Q: What surface of the target, a Rieske (2Fe-2S) protein, does this minibinder cover?

A: A mostly hydrophobic helix and nearby loops bearing aromatic and basic residues. Every structure and binding effect here is a computational prediction, not a measurement.

Q: The target sequence is: MQRGGAVGEFVEAGAARDLPEGKMRAVNIKGRAILLARVGNQYYAADDRCPHFGARLSEGRLEGVMLTCPRHGSQFDLRDGRVLKWTDFPGPVAAAGKIFKRPRPLTLYPVKRDGDRLLVQL

The starting binder is: MDAEALLEAFIAIMRIAIEFLRRKYGRGGPEHEARLDRAVEILRASGGRYTPDSLWEVIESYLDEYLPGEREFYELIRALWEREVERLRRLSQ

How do they meet?

A: The binder's second and third helices cover target P92, V93, A96 and F100, and the third also reaches the loops. Each step makes replacements in the incumbent, the best design so far, and is judged against it.

Q: Do S54D and V58I render the binder less effective?

A: Yes, far less effective, by prediction. Binder S54 sits against target F89 and V93, and V58 against target A96, G97 and F100. Added charge or bulk may fit poorly here, but the variant has no reliable pose to show which.

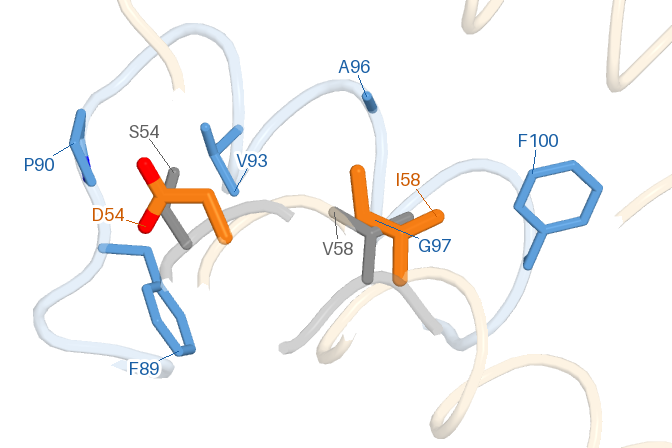
S54D and V58I near target F89, V93 and F100, with old side chains gray, new ones orange and target residues blue. Throughout, dashed lines are the polar contacts of just the one model drawn; the text goes by what most predictions agree on, which may be fewer bonds.

Q: Is binding lower or higher after A39Y with E57I?

A: Predicted to be much lower. Binder A39 nestles against target A96 and F100, while E57 hydrogen-bonds to target T87. Tyrosine may crowd the helix and isoleucine cannot keep that bond, though the new arrangement is uncertain.

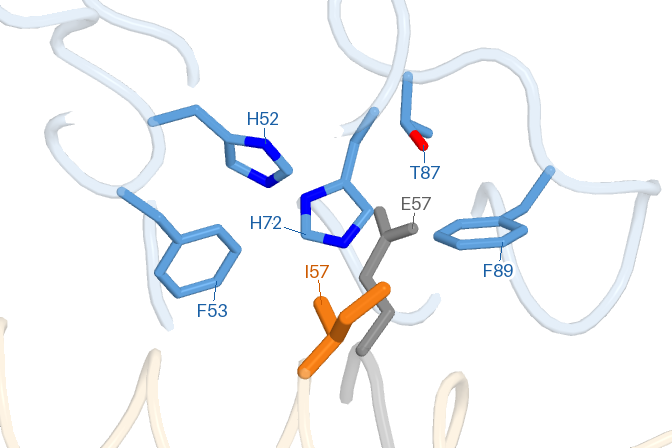
E57I beside target F53, H72, T87 and F89.

Q: Assuming a variant with S54V and E60Q were built, would it beat the incumbent?

A: Probably not; it should fall far short. Glutamine gives up binder E60's salt bridge with target R71, and valine puts a branched side chain in serine's small space. With no dependable pose, either could be responsible.

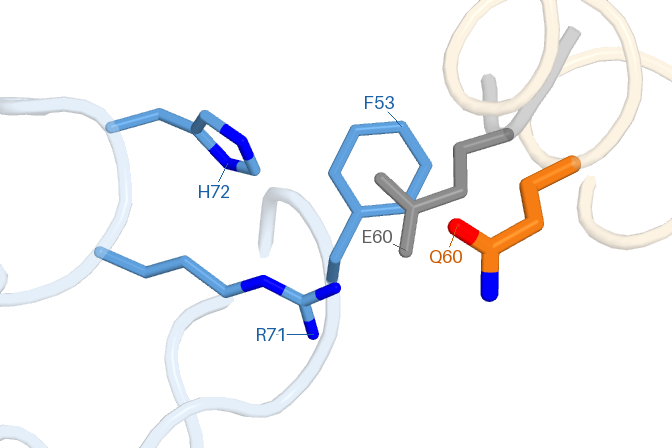
E60Q near target F53, R71 and H72.

Q: Is A39W with S54I something I'd regret ordering?

A: Probably; computed binding gets much worse. Both enlarge small binder residues facing the target helix. Crowding is plausible, but the variant cannot be placed with confidence.

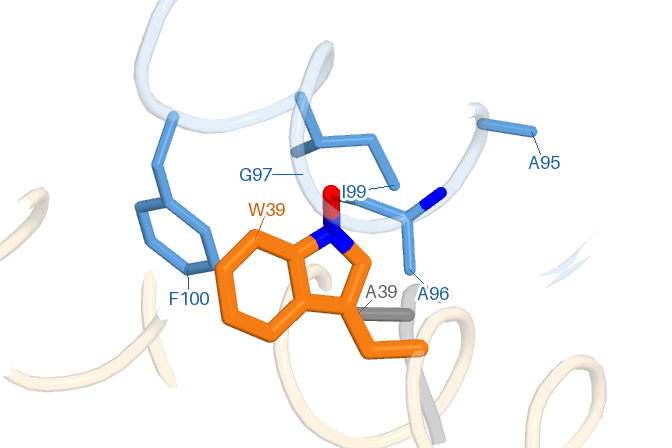
A39W beside target A96, I99 and F100.

Q: Were the binder to carry A39I alone, how would it fare?

A: Likely worse than the incumbent. Isoleucine keeps target A96 and F100 and adds I99, but binder R35 and L36 lose target F100, and binder I42 loses target A95. The larger residue seems to prop its own helix away.

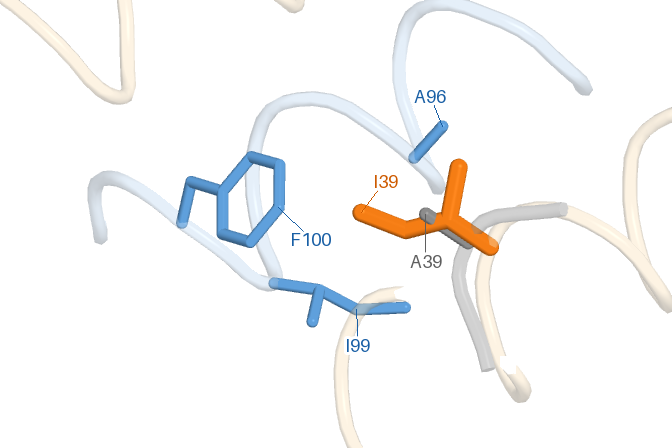
A39I against target A96, I99 and F100.

Q: Do R35K and R49N make the binder less effective?

A: No, it is predicted to be more effective, and both carry forward. Binder K35 lies against target I99 and F100 as arginine did, probably through its hydrocarbon stem. Binder loop residue 49 shifts from target P92 to P90, and binder L36 leaves target F100. These contacts don't explain the gain, and neither replacement can take sole credit.

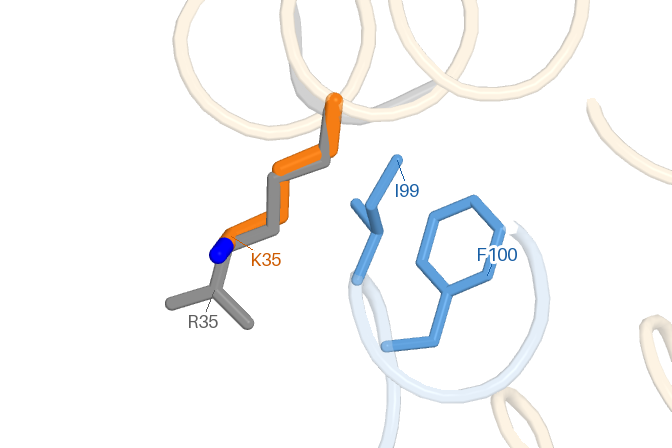
R35K beside target I99 and F100.

Q: Is binding lower or higher after D64A?

A: Neither; the prediction is essentially unchanged, so D64 stays. Alanine still touches target F53 and K101 but loses the salt bridge to K101. Binder E65 picks up that bridge, perhaps compensating.

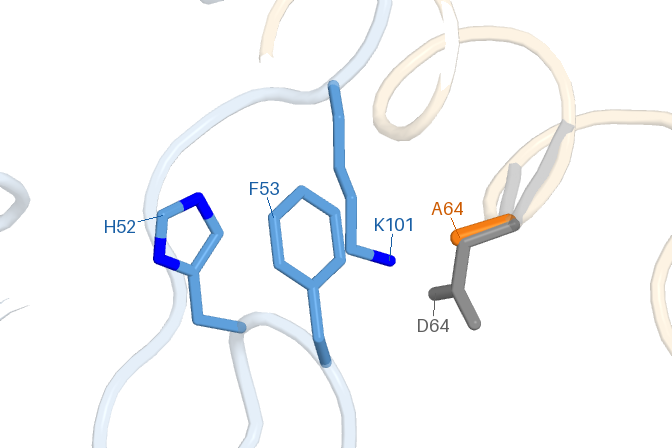
D64A near target F53 and K101.

Q: If E65D were built, would it beat the incumbent?

A: Probably not; it is expected to trail badly. Binder E65 touches target F100 and forms a salt bridge with target R104. Aspartate keeps the charge but is a carbon shorter, so reach may matter, although no trustworthy pose emerges.

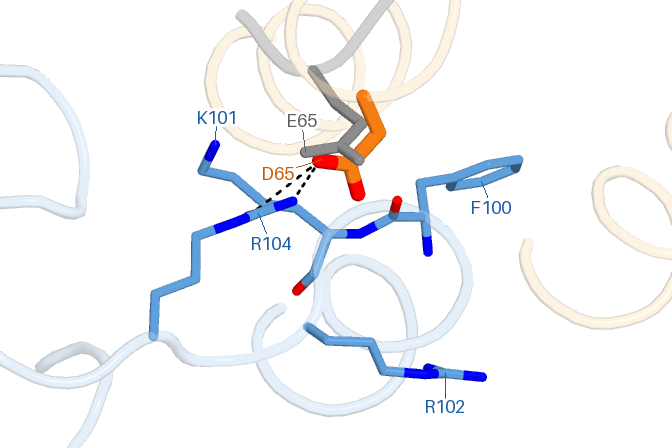
E65D near target F100, K101 and R104.

Q: Would I regret ordering A39E?

A: Probably; modelled binding drops sharply. The geometry is unresolved, but glutamate would bring both bulk and charge to alanine's hydrophobic niche by target A96 and F100.

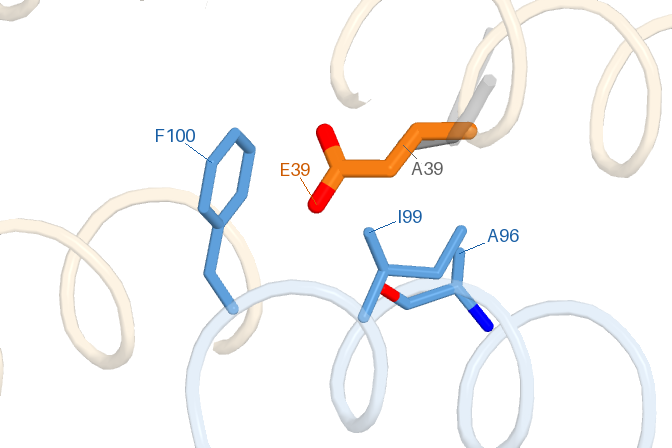
A39E beside target A96, I99 and F100.

Q: How would a binder carrying E57K fare?

A: Likely far worse. In the incumbent, E57 hydrogen-bonds to target H52 and T87. Lysine loses those bonds and target F53, retaining H72 and F89, while binder S54 slips off target F89. Binder N49 reaches target P92, apparently too little compensation. Position 57 may need a hydrogen-bond acceptor.

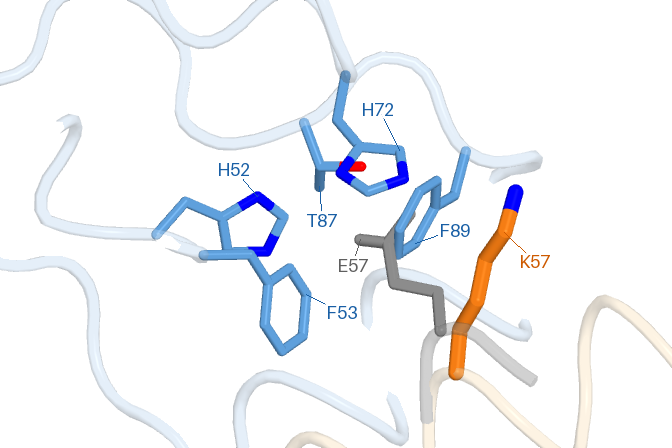
E57K among target H52, F53, H72, T87 and F89.

Q: Does S61F render the binder less effective?

A: Yes, the predicted loss is large. Binder S61, in the third helix, touches only target F53; phenylalanine adds target H52, W86, G97 and K101. The contacts don't account for the loss, though the ring may strain a tight space.

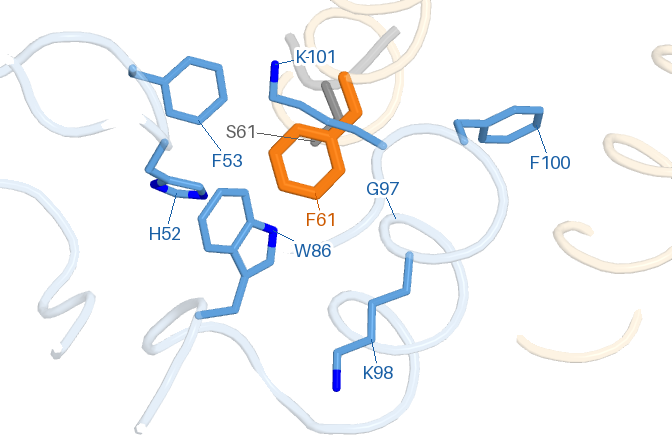
S61F among target H52, F53, W86 and K101.

Q: Is binding lower or higher with L43R?

A: Far lower, as computed. Binder L43 covers target V93 and A96. The variant finds no convincing placement, perhaps because these nonpolar residues offer arginine's charge no partner.

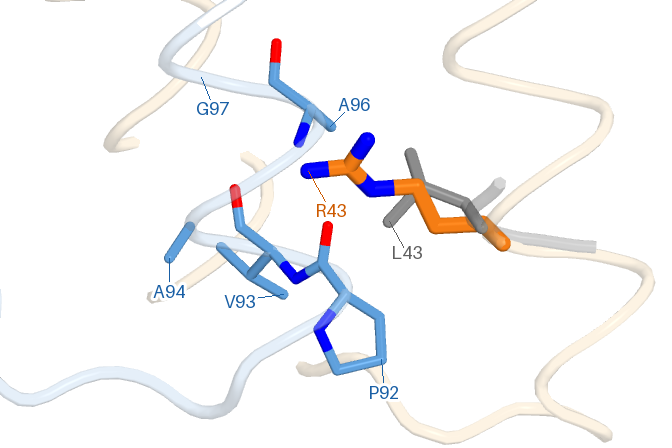
L43R near target V93 and A96, with the variant laid onto the earlier design's pose.

Q: Assuming I42R were built, would it outdo the incumbent?

A: Probably not; it should bind much more weakly. Binder I42 rests on target P92 and A95. Arginine's position is uncertain, but a flexible, charged chain is presumably a poor substitute for compact hydrophobic packing.

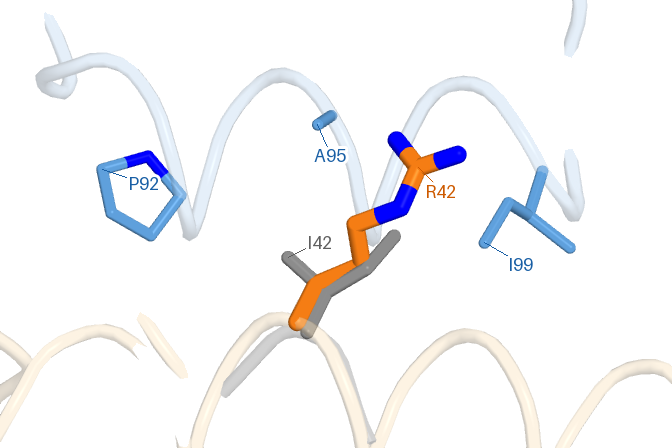
I42R beside target P92 and A95.

Q: Is S54Q with E65W an order I'd regret?

A: Probably; expected binding is far worse. Glutamine keeps target F89 and V93. Tryptophan lies against target K101 and R104 but forfeits the salt bridge and the F100 contact, and binder V58 loses target A96. The missing charge pair may matter, but this step cannot separate the replacements.

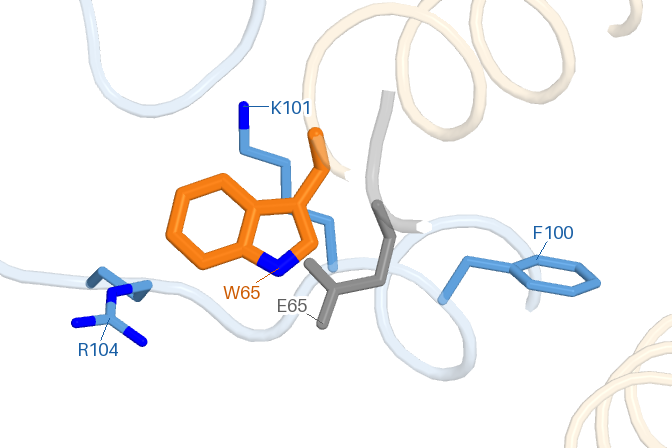
E65W near target F100, K101 and R104.

Q: Were the binder to carry L43W and E60M, how would it compare?

A: Likely far below the incumbent. Tryptophan may overfill leucine's space by target V93 and A96, and methionine removes a charge beside target F53. No reliable structure distinguishes these explanations.

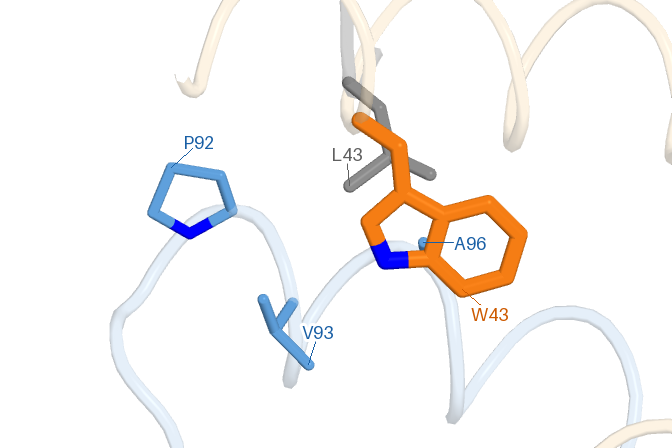
L43W beside target P92, V93 and A96.

Q: Does E57Y make the binder less effective?

A: No, it is predicted to bind better and becomes the incumbent. Tyrosine keeps the hydrogen bond to target H52 and contact with F53, H72 and F89. It trades the bond to target T87 for packing and also reaches V93. Its ring probably suits this aromatic pocket while retaining a polar tip.

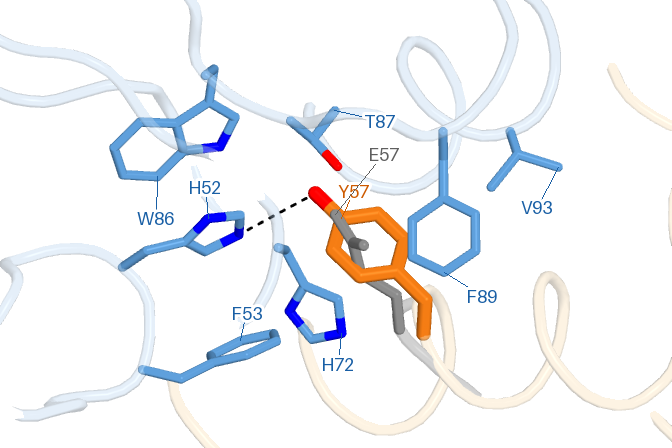
E57Y among target H52, F53, H72, T87, F89 and V93.

Q: Is binding lower or higher after M14W with Y57K?

A: Much lower, by prediction. Binder M14 reaches from the first helix to target F100, where tryptophan may be too large. The pose is uncertain, but lysine at 57 already fares badly alone, so it could explain the loss without M14W.

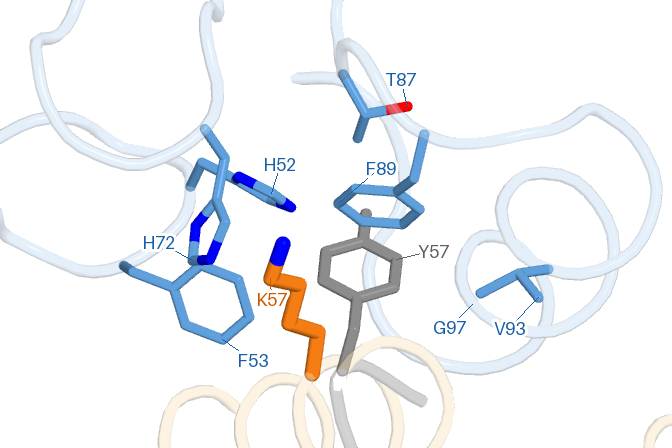
Y57K near target H52, F53, H72 and F89.

Q: Which design is best overall?

A: The one carrying R35K, R49N and E57Y, predicted to bind far better than the start, with a confidently modelled interface: MDAEALLEAFIAIMRIAIEFLRRKYGRGGPEHEAKLDRAVEILRASGGNYTPDSLWYVIESYLDEYLPGEREFYELIRALWEREVERLRRLSQ

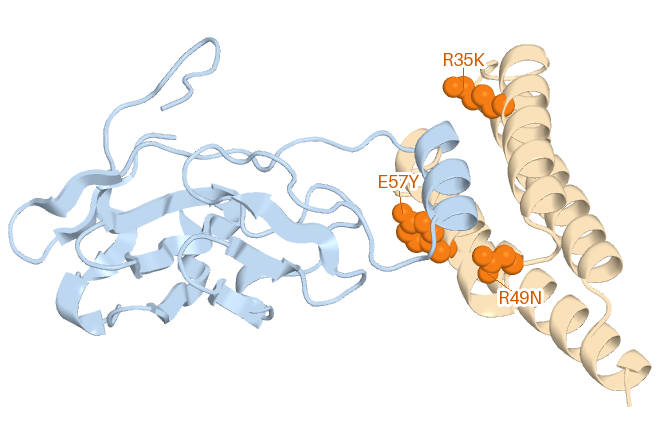
The final complex, with the target pale blue, the binder pale orange, and R35K, R49N and E57Y as orange spheres.

Q: What does this target want from a binder?

A: The predictions favor a close hydrophobic fit over its helix: binder I42 and L43 near target P92 to A96, and binder M14, V58, Y62 and Y66 around target F100. They favor alanine at binder 39, serines at 54 and 61, and K35 with N49 as a pair.

At the target's loops, they prefer tyrosine at binder 57 for aromatic packing with a hydrogen bond, and glutamate at 65 to reach target R104; binder D64's charge looks dispensable. They argue against bulk at binder 39 or 61, arginine at 42 or 43, lysine at 57, and a shorter acid at 65.